The target was a prolyl oligopeptidase family protein from an unclassified Flavobacterium, possibly represented here by a single domain.

Target sequence: MCGHSFGGYEANFIITQSDIFAAAVSGAGISDTTGFYFNISKNGTFQSEMWRFESQQWRMGKSLYEDKKGYIQSSPIINAEKNKTPLLLWAGKQDRVVPYAQSISYYLAMRKLQVKSIMLVYPKEDHTLENPSNKEDLSRRMMDWFDYFLKRKSDSEWISTGTSID

Starting minibinder, 78 residues: MIMINEIPLSKVPKDRKKIDEGRSHKVFMLKDGSLLLLMKEPSGVIEAYVIKIEDYEDGKEVVEDVLELVEEMERRHH

Backbone model:
């Protein structure tokens, strides 16, 4: 299971609802729908995210205040205790669409719940990786992640580090 | 790229040099060039993270990026 942006949100959420996945990857994904609903700069020119929930990607048809239960039930971080799936998180530090704090919060939730998780931060990247070396790095890390959990190849030291329990 | 991975307290390297600290955290340099973050929860529980840095051109720039990341993690801890 893997996704980026809205697909990252979907990956974050689906693993709280189903245990059929051996591993997941979430890039620049929303973890807290209520916090992201109001994600707008008070500098005036930035677009609020309310339209995404009401009519576009989530298609809820209602504001947060008209359907609080729906927004909460669709929020990955509220459902995080249901997840047992290993999760690789990645984000650009300069992401102006989905703040990387959304990924940091979910990483800390996974850690608190003792779910296997690693966080990759690309300091000079925005919402989409643009630097070719960063794209190549992410592709290698994702391949390693799935090889480790699907094919049970244990030669990725960066994945096994910190999971060694004697 | 900056990689964050939690480690058990029993695996925290003893040979380390403190390079920064905040209200609820300490950052150390390890011999292999990675960073160790010790984060204290309000309960008093200590969490340990290894922060690995790859493909960076400027050592001072990468440390600044890591310290900003650590402060973001501290904010989310509360």
């Amino acid at each position: 299971m893997c996704g980026h942006s809205f697909g990252g949100y979907e990956a974050n959420f689906i693993i709280t609802q189903s245990d059929i996945f051996a591993a997941a990857v979430s890039g620049a994904g929303i973890s807290d729908t209520t916090g992201f609903y109001f994600n707008i700069s008070k500098n005036g020119t930035f677009q609020s995210e309310m339209w995404r929930f009401e009519s576009q990607q989530w298609r809820m048809g209602k504001s947060l205040y008209e359907d609080k239960k729906g927004y909460i039930q669709s929020s990955p971080i509220i459902n995080a205790e249901k997840n047992k799936t290993p999760l690789l998180l990645w984000a650009g530090k300069q992401d102006r669409v989905v703040p990387y704090a959304q990924s940091i919060s979910y990483y800390l939730a996974m850690r608190k719940l003792q779910v296997k998780s690693i966080m990759l931060v690309y300091p000079k990247e925005d919402h989409t990786l643009e630097n070719p070396s960063n794209k190549e790095d992410l592709s290698r890390r994702m391949m390693d992640w799935f090889d480790y959990f699907l094919k049970r190849k244990s030669d990725s030291e960066w994945i096994s580090t910190g999971t060694s329990i004697d | 790229m900056i990689m964050i991975n939690e480690i058990p307290l029993s695996k925290v390297p003893k040979d380390r040099k403190k390079i920064d600290e905040g209200r609820s955290h300490k950052v150390f340099m390890l011999k292999d060039g990675s960073l160790l973050l010790l984060m204290k929860e309000p309960s008093g529980v200590i969490e340990a993270y290894v922060i690995k840095i790859e493909d960076y051109e400027d050592g001072k720039e990468v440390v600044e990026d890591v310290l900003e990341l650590v402060e973001e993690m501290e904010r989310r801890h509360h």

The site centered on a target strand running from Ile118 to Tyr122. Beside it, a helix presented the hydrophobic side chains of Tyr100, Ile104, Tyr107 and Leu108, while Lys93, Arg111, Lys112, Lys124 and Arg141 supplied positive charges. The binder paired its first strand with the target's and laid a helix alongside.

All structures and binding outcomes here came from computation, not experiment. A script chose the mutations, and each variant was built on and compared with the working design, the best up to that point. Mutations always refer to the binder, and residues numbered 93 or above belong to the target.

## Variant 1: positions 1, 54 and 61

Met1Ile, Glu54Asp and Glu61Asn together were disfavored by the calculation and set aside. At the binder's N-terminus, Ile1 kept methionine's contacts with target Leu120 and Tyr122 and added Arg141. Asp54, in a loop, preserved the salt bridge to Arg141, but the neutral Asn61 in the helix gave up the one to Lys124. That loss may have mattered, although no mutation was isolated.

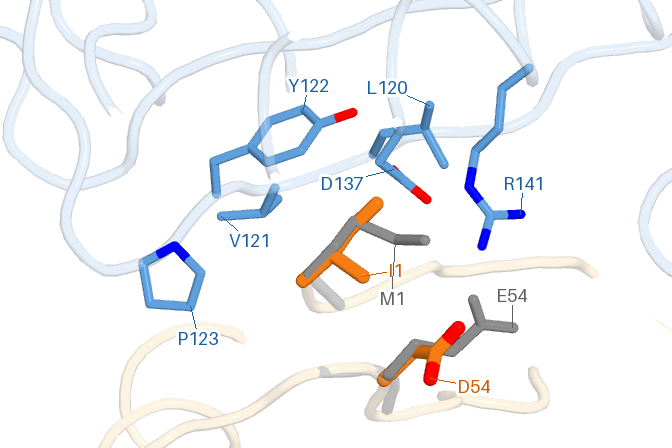
Met1Ile and Glu54Asp near target Leu120, Tyr122 and Arg141, with old side chains gray, new ones orange and target residues blue. Only one of the repeated predictions is pictured each time, with dashes for its possible hydrogen bonds; the discussion ignores those that don't recur across predictions.

## Variant 2: position 65

Asp65Val was predicted to bind more tightly and became the working design. On the binder helix, aspartate had rested against target Pro123, whereas valine met Val121 and Lys93. A small hydrocarbon probably suited this position because it could cover Val121 without the cost of stripping water from a carboxylate.

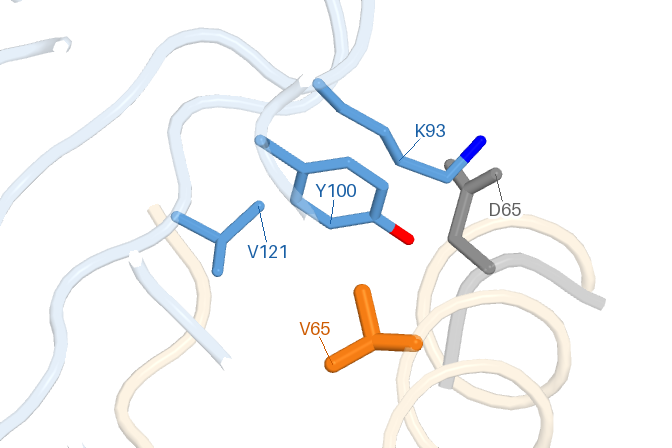
Asp65Val with target Lys93, Tyr100 and Val121, the old binder superimposed on the new pose.

## Variant 3: position 72

Glu72Asp left the ranking essentially unchanged and was not kept. Both acids hydrogen-bonded from the binder helix to target Ser105, and the shorter one traded contact with Ile104 for Ser105 and Leu108. Either way, a charge remained beside a largely nonpolar surface.

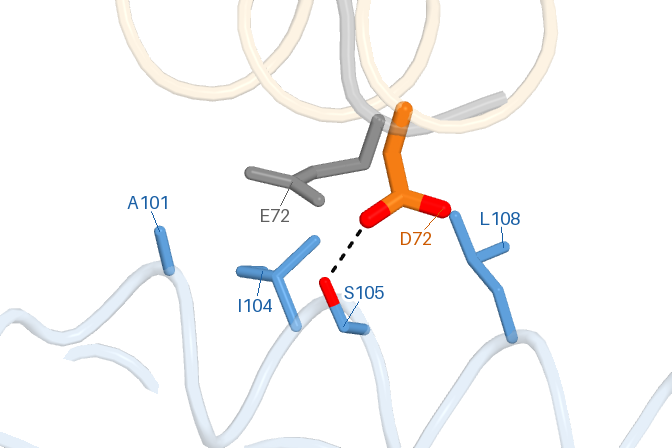
Glu72Asp beside target Ile104, Ser105 and Leu108.

## Variant 4: positions 5, 57 and 72

For Asn5Gln, Glu57Asp and Glu72Leu, the predicted effect was positive, and all three entered the working design. Gln5, in the first strand, retained contact with target Ile118 and Gly162 and reached the backbone of Trp158 with a hydrogen bond. Asp57 withdrew from Pro123. Leu72 surrendered the Ser105 hydrogen bond but lay against Ala101 and Ile104, a natural match for an aliphatic side chain. The new hydrogen bond and the nonpolar fit were both plausible sources of the gain.

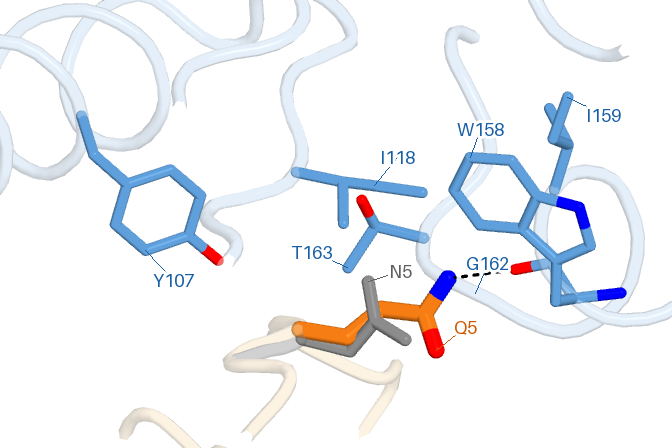
Asn5Gln among target Ile118, Trp158 and Gly162.

## Variant 5: position 57

Asp57Glu had no appreciable predicted effect, so aspartate stayed. Neither acid at this helix position held a steady contact with the target. The reversal suggested that the preceding gain had come from position 5, position 72 or both.

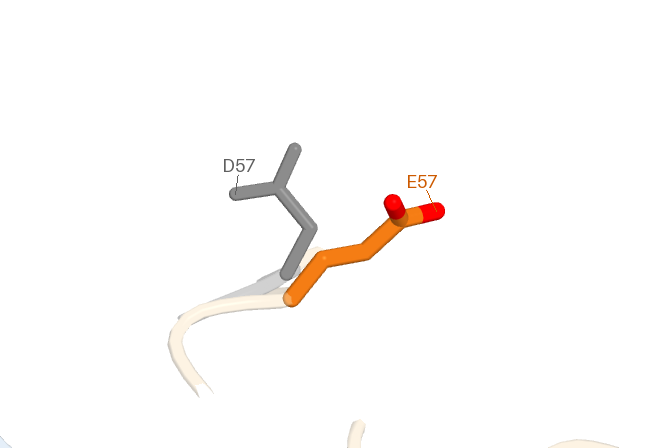
Asp57Glu, with no target residue near enough to be drawn.

## Variant 6: position 2

Ile2Ala ranked level with the working design and was not adopted. Alanine lost isoleucine's contact with target Pro123 but maintained the backbone hydrogen bonding to Val121. This strand position appeared to contribute mainly through its backbone.

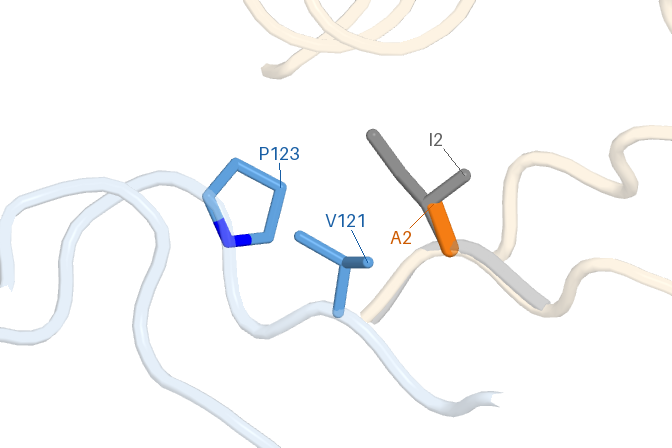
Ile2Ala next to target Val121 and Pro123.

## Variant 7: position 56

Tyr56Glu was predicted to stabilize the complex and was carried forward. Tyrosine had leaned from the binder helix onto target Pro123 and Lys124, while glutamate made no lasting contact, so the gain had no direct explanation. Removing the ring may have let its neighbors settle: the backbone of Asp57 now hydrogen-bonded to Lys124, and Asp58 met Pro123. Farther away, binder Glu47 gained a salt bridge to Lys112, while Glu61 lost one to Lys93.

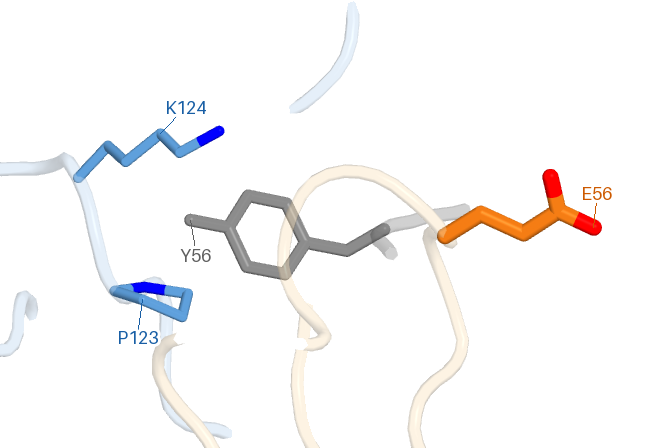
Tyr56Glu near target Pro123 and Lys124.

## Variant 8: positions 5, 65 and 72

Gln5Asn, Val65Asp and Leu72Glu, all returns to starting residues, ranked far lower and were discarded. The binder shifted on the target. Asn5 made the same contacts as glutamine, but Asp65 left Lys93 and Val121 to hydrogen-bond with Tyr100, and Glu72 lost hold of Ala101 and Ile104. Charging two nonpolar positions on the helix was the likeliest cause, though their shares could not be separated.

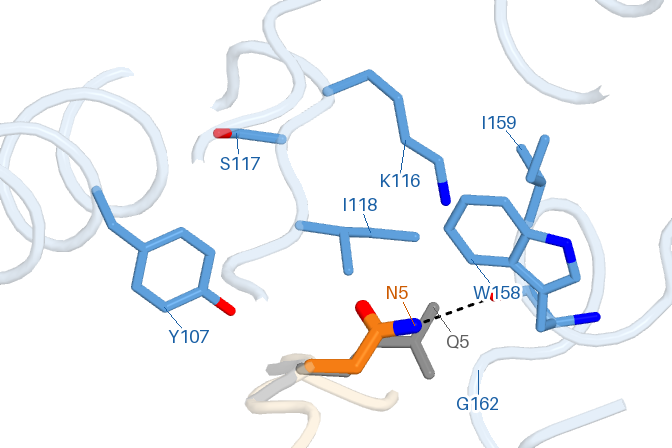
Gln5Asn with target Ile118, Trp158 and Gly162.

## Variant 9: positions 4, 5 and 69

Ile4Phe, Gln5Leu and Leu69Trp were strongly disfavored by the calculation, and the working design stood. Phe4 preserved the backbone pairing with target Met119, but its side chain moved from Tyr107 and Met119 to Val121. Leu5 could not supply the hydrogen bond to Trp158. On the helix, Trp69 spread beyond Leu108 to Ile104, Tyr107 and Met119. The two added rings may have competed for space in the interface core.

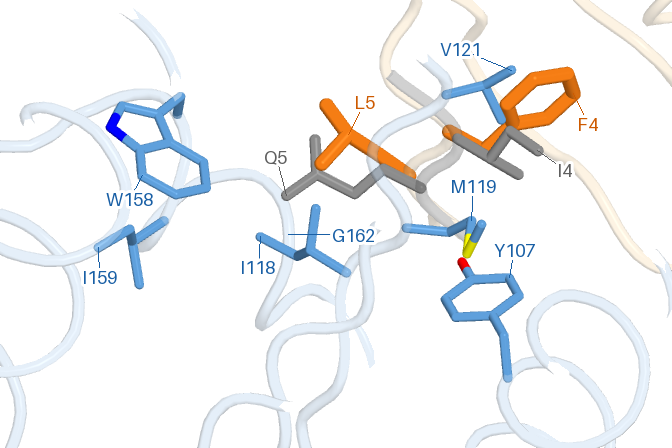
Ile4Phe and Gln5Leu near target Tyr107, Met119, Val121 and Trp158.

## Variant 10: position 4

With Ile4Leu alone, the design was predicted to bind much more weakly, and isoleucine was retained. Leucine touched the same target residues, Tyr107 and Met119, and kept the backbone pairing, so its own contacts did not explain the drop. Nearby, however, binder Gln5 lost Ile118, and Glu6 lost its backbone hydrogen bond to Tyr107. Isoleucine's β-branching, which favors strand geometry and which both leucine and phenylalanine lack, may have held this segment in place.

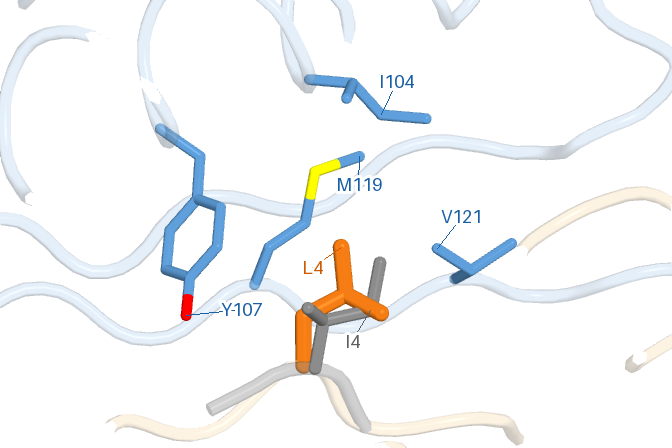
Ile4Leu beside target Tyr107 and Met119.

## Variant 11: position 1

Met1Trp was predicted to destabilize the complex considerably and was dropped. Methionine had lain across target Leu120, Tyr122 and Arg141. Tryptophan kept Tyr122 and hydrogen-bonded to Asp137 but left the other two, and the salt bridge from binder Glu54 to Arg141 disappeared. The rigid indole presumably fitted this surface less well than a flexible chain.

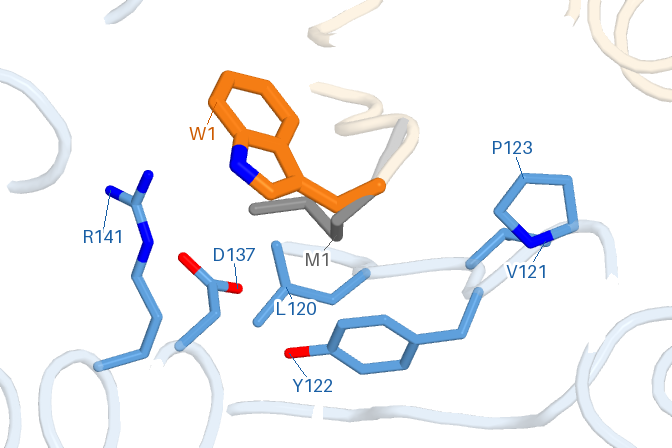
Met1Trp among target Leu120, Tyr122, Asp137 and Arg141.

## Variant 12: positions 7, 57 and 72

The predicted effect of Ile7Met, Asp57Pro and Leu72Glu was strongly negative, and none was kept. Loop residue 7, which had only grazed target Thr161 and Thr163, drifted clear. Pro57 lost the backbone hydrogen bond to Lys124 and may have disturbed the local helix geometry. Glu72 touched Ile104 and hydrogen-bonded to Ser105 but gave up Ala101. Either the proline or the returning charge could have accounted for the decline.

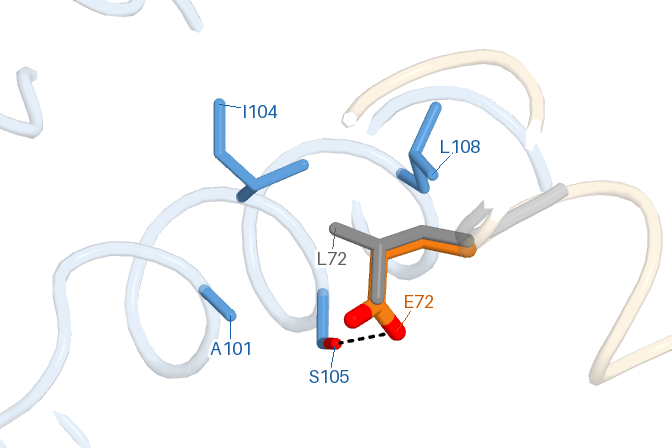
Leu72Glu facing target Ala101, Ile104 and Ser105.

## Variant 13: positions 3, 57 and 72

Met3Glu, Asp57Ser and Leu72Arg ranked lower, leaving the working design as it was. In the strand, Glu3 formed a salt bridge with target Arg141 and still touched Leu120, but abandoned Ile118 and Trp158. Ser57 lost the backbone hydrogen bond to Lys124, while Arg72 preserved leucine's contacts with Ala101 and Ile104. The new ion pair apparently did not offset the combined losses.

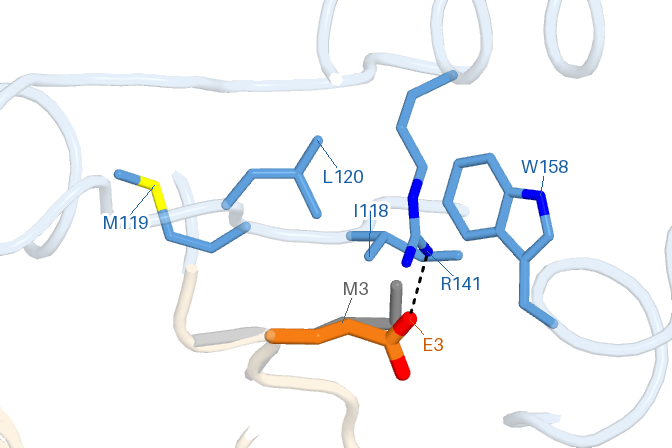
Met3Glu near target Ile118, Leu120, Arg141 and Trp158.

## Variant 14: position 6

The calculation was indifferent to Glu6Gln, and glutamate remained. Glutamine replaced the salt bridge to target Arg111 with a hydrogen bond, still lay against that arginine and kept the backbone bond to Tyr107. A polar partner seemed sufficient at this strand position.

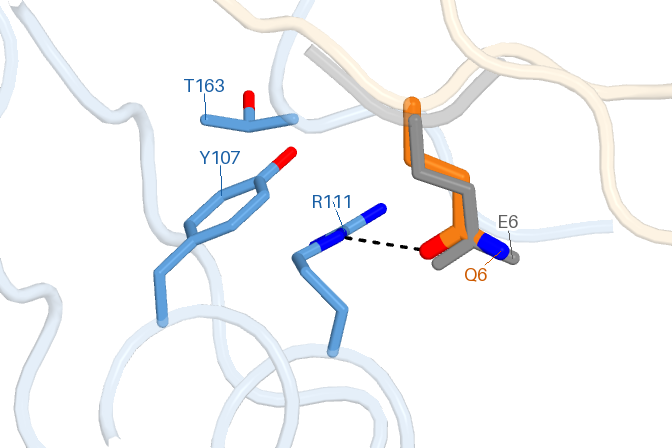
Glu6Gln with target Tyr107 and Arg111.

## Variant 15: positions 2, 5 and 68

Ile2Ser, Gln5Phe and Glu68Met ranked about the same as the working design and were not taken up. Ser2 lost target Pro123 but maintained the backbone pairing with Val121. Phe5 exchanged Ile118 and the Trp158 hydrogen bond for Thr161, retaining Gly162. On the helix, Met68 added Ala101 to the existing Tyr100 contact. Gains and losses may have canceled.

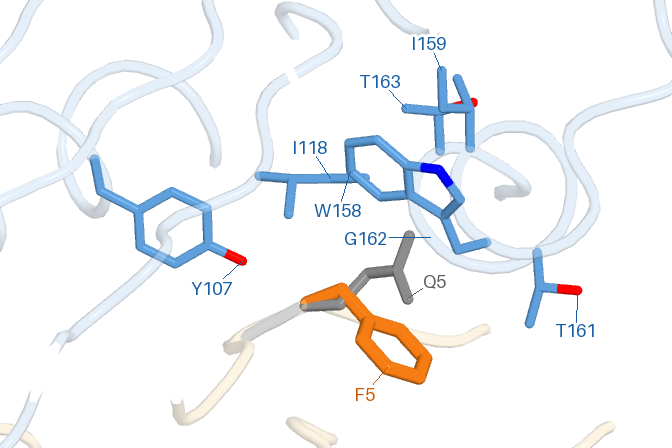
Gln5Phe near target Ile118, Trp158, Thr161 and Gly162.

## The resulting design

The best design was variant 7, which carried Asn5Gln, Tyr56Glu, Glu57Asp, Asp65Val and Glu72Leu. It ranked far higher than the starting binder, and its interface was predicted with confidence.

Final sequence: MIMIQEIPLSKVPKDRKKIDEGRSHKVFMLKDGSLLLLMKEPSGVIEAYVIKIEDEDDGKEVVEVVLELVELMERRHH

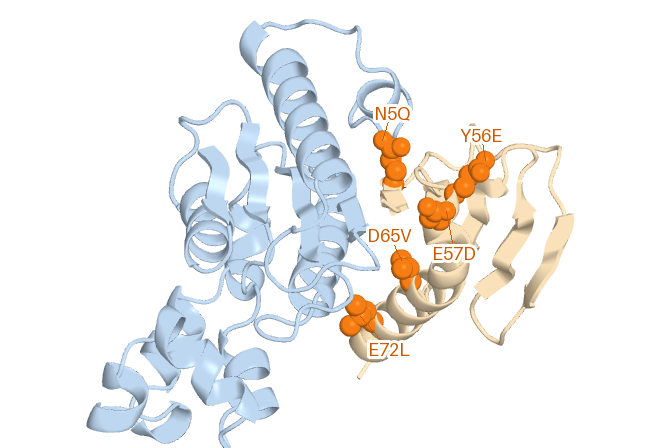
The final complex, with the target pale blue, the binder pale orange and side chains that differ from the start as orange spheres.

## What the target wants from a binder

The predictions favored a strand paired through the backbones of binder positions 2 and 4 with target Val121 and Met119. Side-chain shape mattered most clearly at Ile4, against Tyr107 and Met119, and at the flexible Met1, over Leu120 and Tyr122. Met3 covered Ile118 and Trp158, though it was never changed alone. Position 2 accepted small residues, position 6 accepted an acid or an amide beside Arg111, and position 5 showed no isolated preference.

Along the binder helix, the calculations favored aliphatic side chains: valine at 65 against Val121 and, on evidence from combined mutations, leucine at 69 and 72 against Leu108, Ala101 and Ile104. Glutamate was preferred to tyrosine at 56. Acids complemented the basic rim, but salt bridges to Lys112 and Arg141 could be lost with no net predicted penalty.

The changes to avoid, by these predictions, were tryptophan at position 1, aspartate at 65 and even a conservative leucine at 4. Aromatic rings at 4 and 69, proline at 57 and charges at 3 or 72 were also suspect, although their penalties were seen only in combination with other mutations.